Substitutions in a nanobody designed against a Helicobacter plasmid stabilization protein

The starting design is a nanobody that lays its three binding loops, CDR1 to CDR3, across a mostly helical surface of a plasmid stabilization protein from an unclassified Helicobacter.

Target sequence: MQLLITDRFEYELSRILVFIAKNNPQNAIDFKNSLMIKLQNTISMPYACRISAKFNQENIREFIFKGYTIIYKITENIELLGIYRDNIWGS

Starting nanobody: QWQLVESGGGLVQAGGSLRLSCTASGFTHRILLAGWYRQTAGNEREWVAFIDLFGFATYADSVKGRFTISRDNAKNTVYLQMNSLKPEDTAVYYCATVGLGGFELDSWGQGTPVTVSS

Modelled complex:
């Protein structure tokens, strides 16, 4: 089982990293590295995270990481669908 | 594993311009974020500018309107155009990248010194 990264996820993550870096560049590096570790652990137990309420499908899961919601789809692989902060429009 | 090489620094009078370049070699993964930081002796690093995967740029307030970051993905190169330079811009400038290459940590270049005389 491998990690597949969508263009949407890459775009959203890059925007988050720019935002974090404005306040403290080391935090952007730390965020990315810690997220990658969490994702590698998720590959080993992909159904351990909750079902995404946004999609309500058994194979679409989500978790919270440092205030961001990560959504992924489980097939033969783990497909990263998006990363976002739930704010005044999405809560 | 990969290397960053900064160039373009030097001595320039206040009000002048310099263009810094940062070329990545050995790079096999997409760069999500590229940026420049600067450091003077005895001070912490100050981030100057960042550019994302799609060319969206962000600047520190101290350089807004004077500095422009850009990237050329075909050459794996990031540029910092520095205009209207001030003595306060005197520092060693470093480029940095953040990518999704497994658990590999981001690399720092050796730096390129910039001196702005009054």
């Amino acid at each position: 089982m491998q990690l597949l990264i969508t263009d949407r996820f890459e775009y959203e993550l890059s925007r988050i990293l720019v935002f974090i870096a404005k306040n403290n560049p080391q935090n952007a590096i730390d965020f990315k590295n810690s997220l990658m570790i969490k994702l590698q652990n998720t590959i080993s137990m992909p159904y351990a995270c909750r079902i995404s309420a946004k999609f309500n499908q058994e194979n679409i899961r989500e978790f919270i990481f440092k205030g961001y919601t990560i959504i992924y789809k489980i097939t033969e692989n783990i497909e990263l669908l998006g990363i976002y902060r739930d704010n005044i429009w999405g809560s | 594993q990969w290397q960053l090489v900064e160039s373009g620094g030097g001595l320039v009078q206040a009000g002048g311009s310099l263009r810094l370049s940062c070329t990545a070699s050995g790079f096999t993964h997409r760069i999500l974020l590229a940026g420049w930081y600067r450091q003077t002796a005895g001070n912490e690093r100050e981030w100057v500018a960042f550019i994302d995967l799609f060319g969206f740029a962000t600047y520190a307030d101290s350089v807004k309107g004077r500095f422009t970051i850009s990237r050329d993905n075909a050459k794996n190169t990031v540029y910092l155009q520095m205009n209207s330079l001030k003595p306060e811009d005197t520092a060693v400038y470093y480029c940095a990248t953040v990518g999704l290459g497994g658990f590999e940590l981001d690399s720092w270049g050796q730096g390129t010194p910039v001196t702005v005389s009054s």

In CDR1, Arg30 forms salt bridges with target Asp7 and Glu10, while Leu32 and Leu33 cover target Leu13, Leu17 and Val18. CDR2 follows the target from Glu10 to Pro25. CDR3 hydrogen-bonds through its backbone to target Lys32 and sets Leu100 against target Ile5, Leu13 and Met36.

All structures and effects described here are predictions from models, untested by experiment. Numbering is sequential along each chain and follows no antibody scheme. Substituted residues belong to the nanobody and their contact partners to the target. Each mutant is compared with the working design, the best so far.

Leu33 to Phe with Phe103 to Leu is predicted to be tolerated, without benefit. The original residues touch target Leu17 and Val18, and Gln40, respectively, but the mutant cannot be placed reliably, so its contacts are unknown.

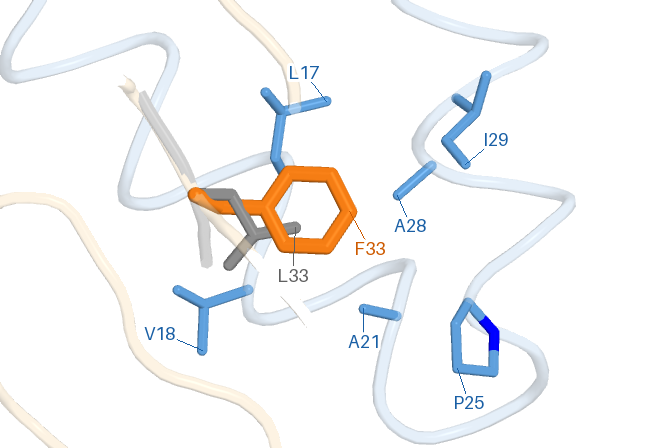
Leu33 to Phe near target Leu17 and Val18, with the old side chain gray, the new one orange and target residues blue. Dashes in these pictures mark polar contacts in a single prediction; only those that persist from model to model count as bonds in the text.

Asp52 to Glu with Phe103 to Val also comes out neutral. In CDR2, Asp52 only grazes target Ser14, Arg15 and Val18, and an uncertain pose leaves open what the longer acid does there.

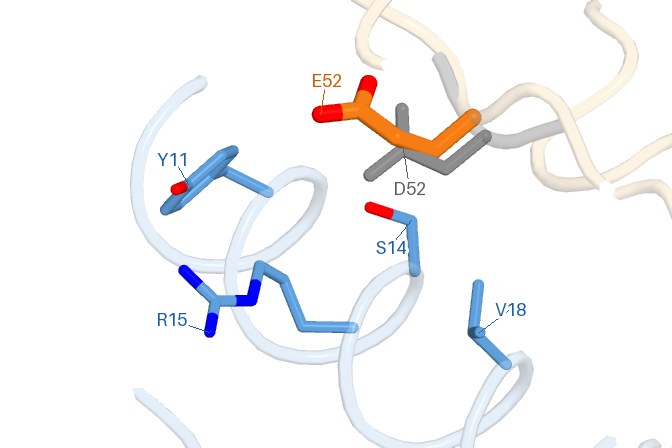
Asp52 to Glu near target Ser14, Arg15 and Val18.

In CDR3, Gly102 to Tyr with Phe103 to Met is tolerated. Tyr102 adds a backbone hydrogen bond to target Lys32, while Met103 gives up the packing on Gln40. The starting nanobody remains the working design.

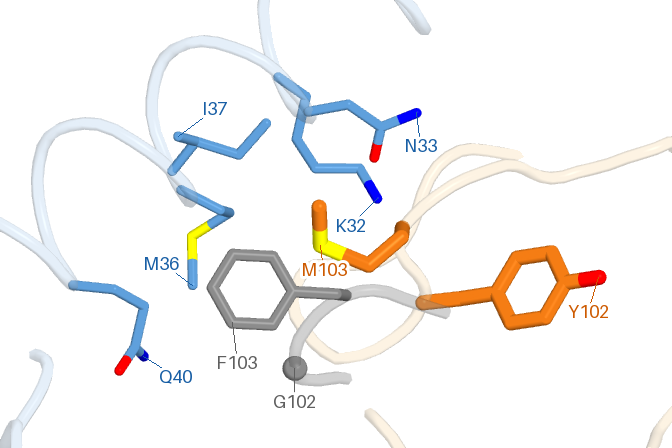
Gly102 to Tyr and Phe103 to Met near target Lys32 and Gln40.

Leu33 to Ile with Asp52 to Gly is predicted to be advantageous. Ile33 keeps target Leu17 and Val18 and adds Ser14. Nanobody Phe50 and Leu53 gain packing, and framework Tyr37 hydrogen-bonds to the backbone of target Ala21. Removing a little-used acid may let the surfaces settle closer. Both substitutions are carried forward.

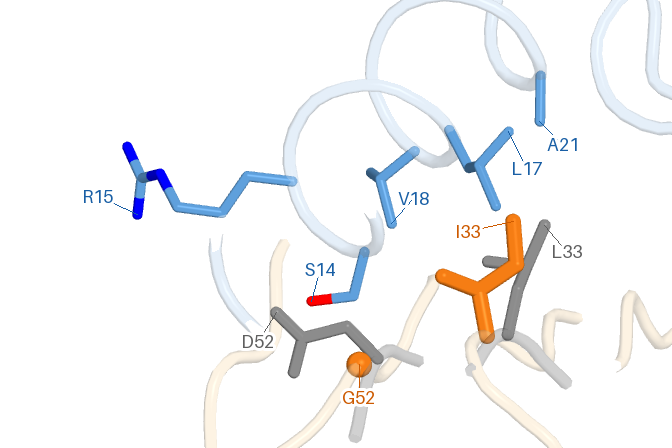
Leu33 to Ile and Asp52 to Gly near target Ser14, Leu17 and Val18.

Phe56 to Asp with Gly101 to Gln brings a further predicted advantage, and both are kept. Asp56 retains target Val18 but leaves Arg15, and Gln101 stays peripheral. The benefit may arise elsewhere: the backbones of nanobody Leu32 and Leu53 now hydrogen-bond to target Ser14, although the Tyr37 bond is lost.

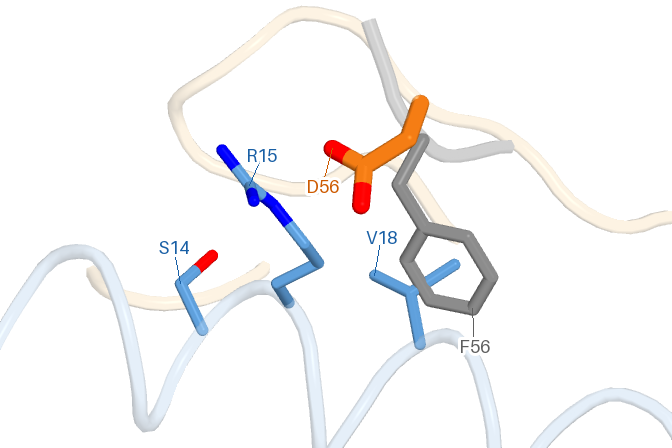
Phe56 to Asp near target Arg15 and Val18, with the old binder laid onto the new pose.

Glu104 to Gly with Leu105 to Glu is predicted to be damaging. Position 104 trades a hydrogen bond with target Asn33 for a backbone bond to Lys32. Glu105 abandons target Ile29, plausibly because a carboxylate suits that hydrocarbon side chain poorly.

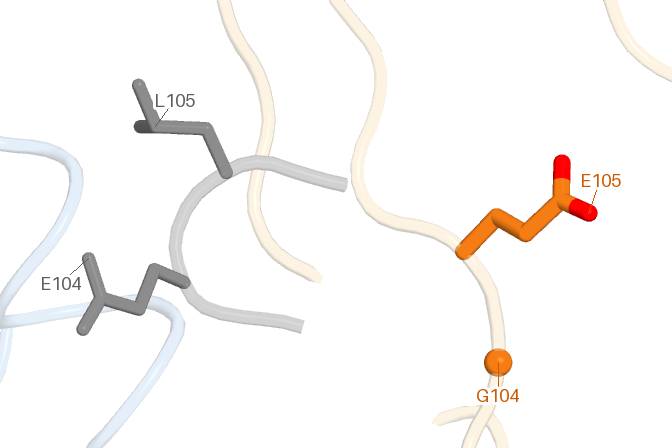
Glu104 to Gly and Leu105 to Glu, with the old binder laid onto the new pose.

For Arg30 to Asn with Gly99 to Asp, the predicted damage is severe. No reliable pose emerges, so the fate of the backbone bond from position 99 to target Lys32 is unknown. Neutral asparagine cannot replace the salt bridges to target Asp7 and Glu10, a likely part of the cost.

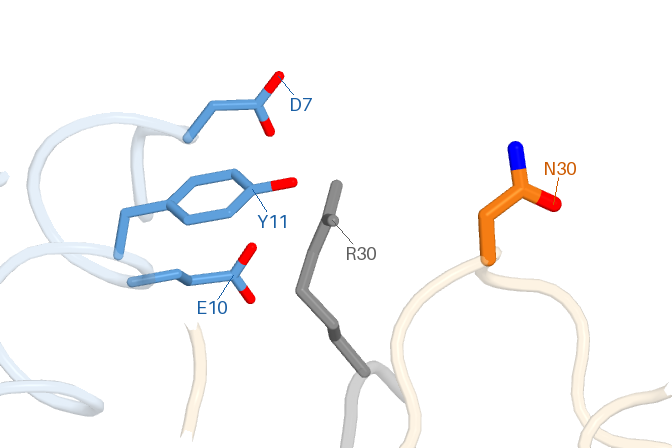
Arg30 to Asn near target Asp7 and Glu10, with the mutant laid onto the earlier pose.

Ile51 to Leu with Thr58 to Ala, both in CDR2, is strongly damaging. Position 51 skims target Val18 either way, while Ala58 keeps Lys22 but loses Ala21. Nanobody Leu53 and Phe54 also lose target Tyr11 and Arg15, respectively, suggesting a wider shift of the loop.

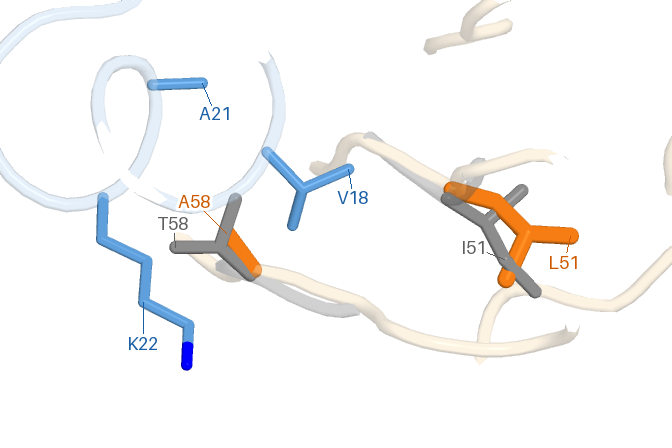
Ile51 to Leu and Thr58 to Ala near target Val18, Ala21 and Lys22.

Phe54 to Ala with Gln101 to Arg is predicted to be advantageous and becomes the working design. Ala54 still meets target Tyr11, though no longer Arg15. The long Arg101 side chain reaches Ile5 on a target strand, and nanobody Leu100 adds target Phe9, gains that may outweigh the missing ring.

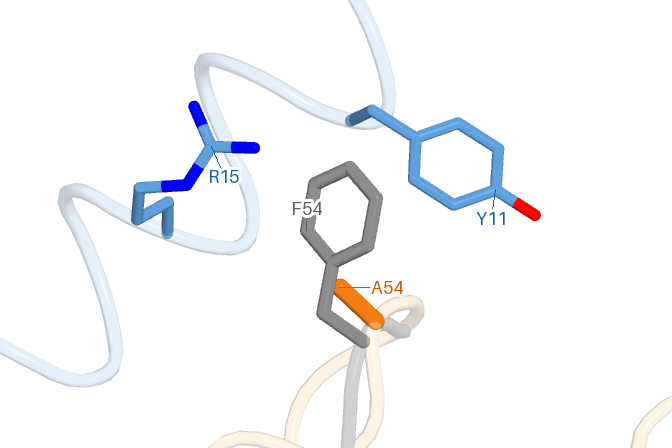
Phe54 to Ala near target Tyr11 and Arg15.

Leu32 to Phe with Ile33 to Tyr is severely damaging in the model. Tyr33 hydrogen-bonds to the backbone of target Leu17, but Phe32 loses its backbone bond to Ser14, and nanobody Arg30, Phe50 and Val98 each lose packing. The rings may disturb how all three loops sit.

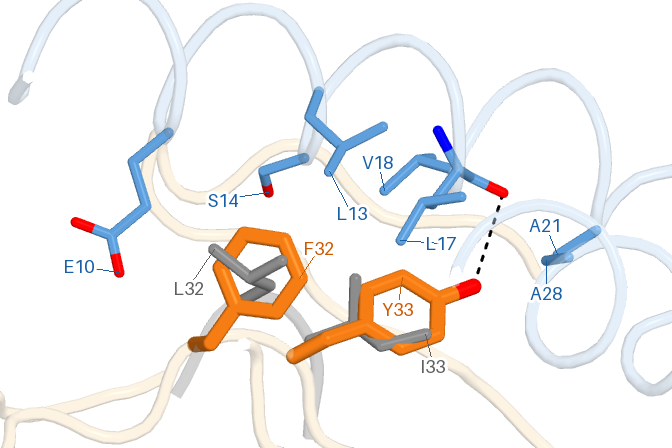
Leu32 to Phe and Ile33 to Tyr near target Leu13, Ser14 and Leu17.

Ala54 to Trp with Leu100 to Val is tolerated but not adopted. Trp54 hydrogen-bonds to the backbone of target Tyr11 and recovers Arg15, whereas the shorter Val100 keeps Ile5 and loses Phe9, Lys32 and Met36. Gain and loss may cancel.

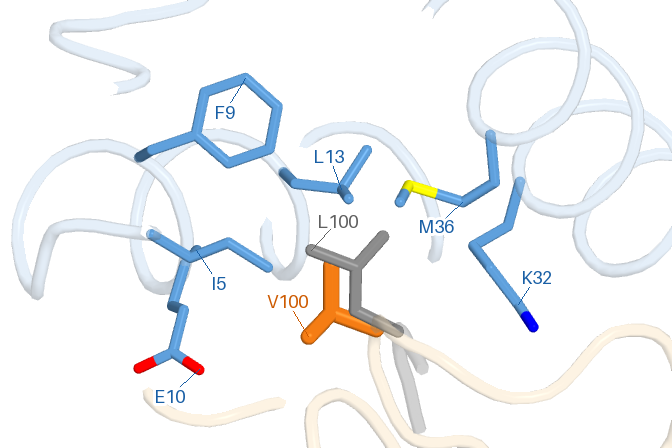
Leu100 to Val near target Ile5, Phe9 and Met36.

Leu32 to Trp with Phe103 to Gln is predicted to be damaging. Trp32 adds a hydrogen bond to target Glu10 and reaches Lys32 and Met36, while Gln103 has no steady partner. Nanobody Leu100 and Arg101 lose target Phe9 and Ile5, respectively, so the large indole may crowd CDR3.

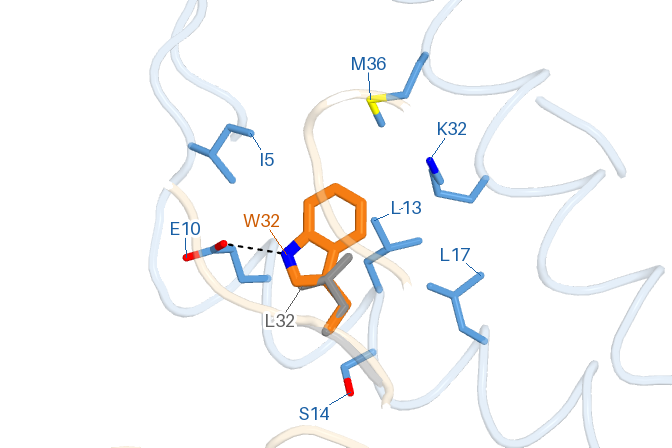
Leu32 to Trp near target Glu10, Lys32 and Met36.

Together, Gly99 to Pro, Phe103 to Tyr and Glu104 to Gly are advantageous, and all are retained. Pro99 preserves the backbone bond to target Lys32, Tyr103 settles against Asn33, and Gly104 makes only glancing contact. Nanobody Leu100 gains a backbone bond to Lys32 and Val98 moves onto target Ile29, though packing on Phe9 and between Arg101 and Ile5 is lost. Proline's rigidity and glycine's freedom may together favor this loop shape.

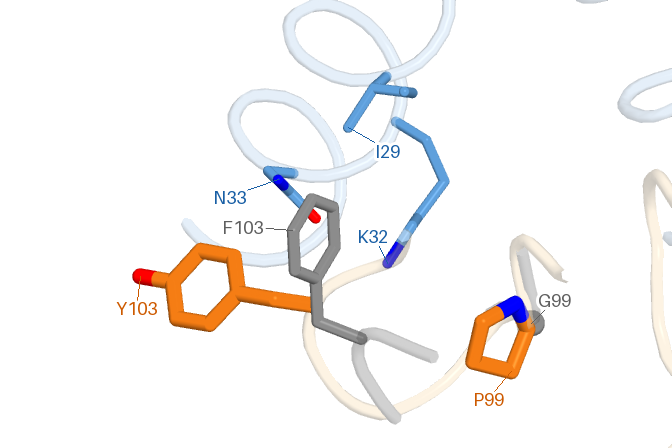
Gly99 to Pro and Phe103 to Tyr near target Ile29, Lys32 and Asn33.

With Leu100 to Ile and Leu105 to Gln, the predicted effect is damaging. Ile100, branched nearer the backbone, keeps target Ile5 but loses Met36 and the bond to Lys32. Gln105 still meets Ile29, though with a more polar side chain. Either change could be responsible.

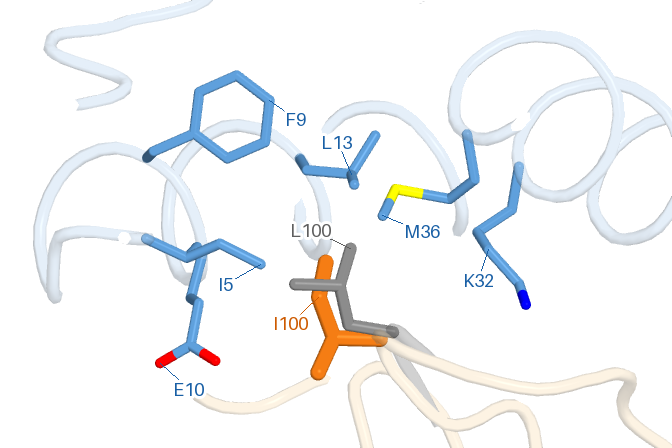
Leu100 to Ile near target Ile5, Lys32 and Met36.

Combining Ile33 to Trp, Leu53 to Lys and Gly104 to Ser is strongly damaging. Trp33 spreads from target Leu17 onto Val18, Ala21 and Ala28, and Ser104 remains marginal. Lys53 gains a salt bridge to Glu10 but loses Tyr11 and Ser14. The loss of backbone bonds from position 53 to Ser14 and from Leu100 to Lys32 may outweigh the added contacts.

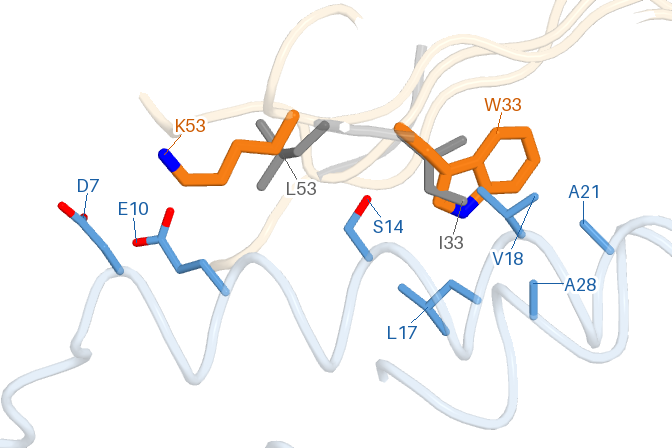
Ile33 to Trp and Leu53 to Lys near target Glu10, Ser14 and Leu17.

Pro99 to Thr with Arg101 to Leu is predicted to be tolerated, leaving the working design unchanged. Thr99 keeps the backbone bond to target Lys32. Leu101 exchanges a hydrogen bond to the backbone of Leu3 for hydrophobic contact with Ile5 and Met36, apparently an even trade.

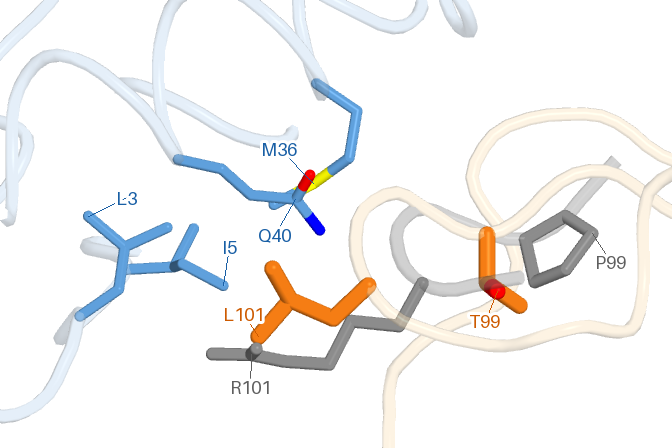
Pro99 to Thr and Arg101 to Leu, with target Leu3, Ile5 and Met36.

Asp56 to Pro with Tyr103 to Arg does severe predicted damage. The two positions loosen from target Val18 and Asn33, respectively, and nanobody Leu100 loses its bond to target Lys32. Proline may distort CDR2, or arginine may be repelled by that lysine.

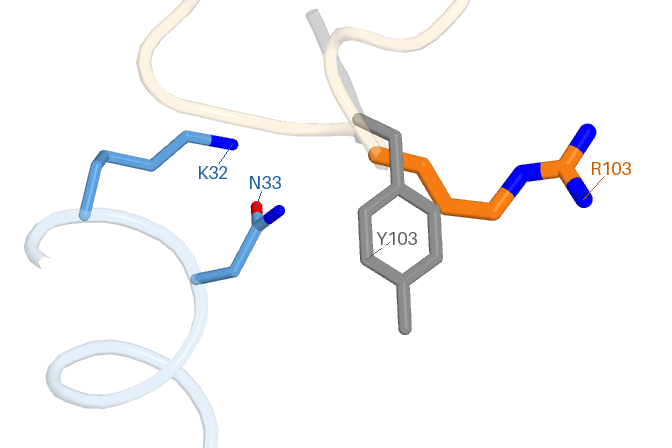
Tyr103 to Arg near target Lys32 and Asn33.

The mutant carrying Asp56 to Thr, Arg101 to Ala and Leu105 to Pro is also strongly damaging. These positions release target Val18, Leu3 and Ile29, respectively, and nanobody Trp47 and Phe50 leave target Pro25. New contacts, including a backbone bond from Ala101 to Lys32, apparently cannot compensate.

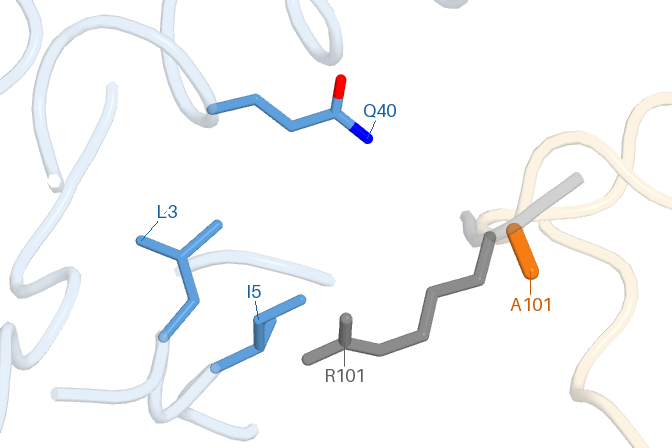
Arg101 to Ala near target Leu3, Ile5 and Gln40.

Gly102 to Ser with Tyr103 to Pro is tolerated, with no gain. Ser102 maintains the backbone bond to target Lys32, while Pro103 only brushes Asn33, suggesting that the tyrosine's packing there is dispensable.

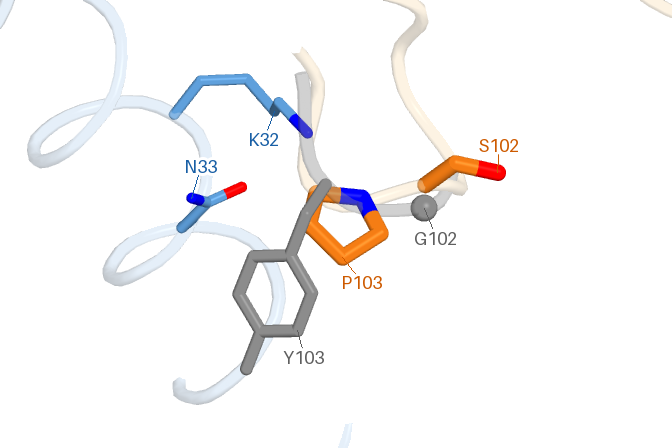
Gly102 to Ser and Tyr103 to Pro near target Lys32 and Asn33.

The best design overall carries Ile33, Gly52, Ala54, Asp56, Pro99, Arg101, Tyr103 and Gly104. It is predicted to be far better than the start, and its interface is modelled with confidence.

Final nanobody: QWQLVESGGGLVQAGGSLRLSCTASGFTHRILIAGWYRQTAGNEREWVAFIGLAGDATYADSVKGRFTISRDNAKNTVYLQMNSLKPEDTAVYYCATVPLRGYGLDSWGQGTPVTVSS

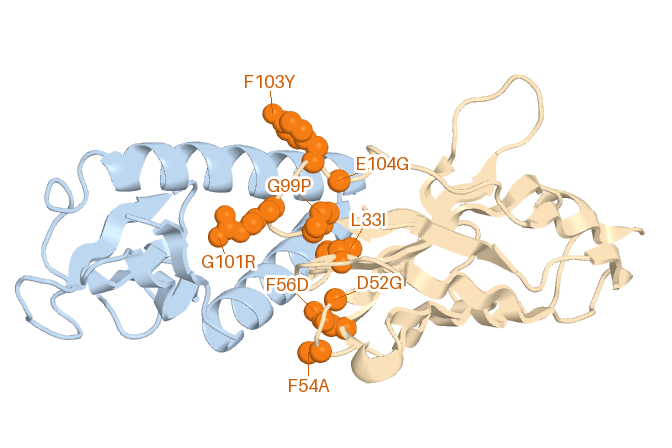
The final complex, with the target pale blue, the nanobody pale orange and side chains that differ from the start as orange spheres.

Because every mutant combines substitutions, preferences at single positions are inferences. The predictions favor a positive Arg30 against target Asp7 and Glu10, and medium-sized aliphatic side chains at nanobody positions 32, 33 and 53 along the helix bearing Tyr11, Leu13 and Leu17. Nanobody Trp47, Phe50, Asp56 and Thr58 extend this cover over target Val18, Ala21 and Pro25. In CDR3, the predictions favor Leu100 against target Ile5 and Met36, Arg or Leu at 101 beside the target strand, and a nonpolar Leu105 on target Ile29. Backbone hydrogen bonds to target Ser14 and Lys32 accumulate as the design improves, while positions 54 and 103 accept varied side chains.

The predictions disfavor removing the charge at 30, aromatic residues at 32, Tyr or Trp at 33 (although Phe is tolerated in the starting background), and polar residues or proline at 105. They also argue against gaining side-chain contacts at the expense of the backbone bonds to target Ser14 and Lys32.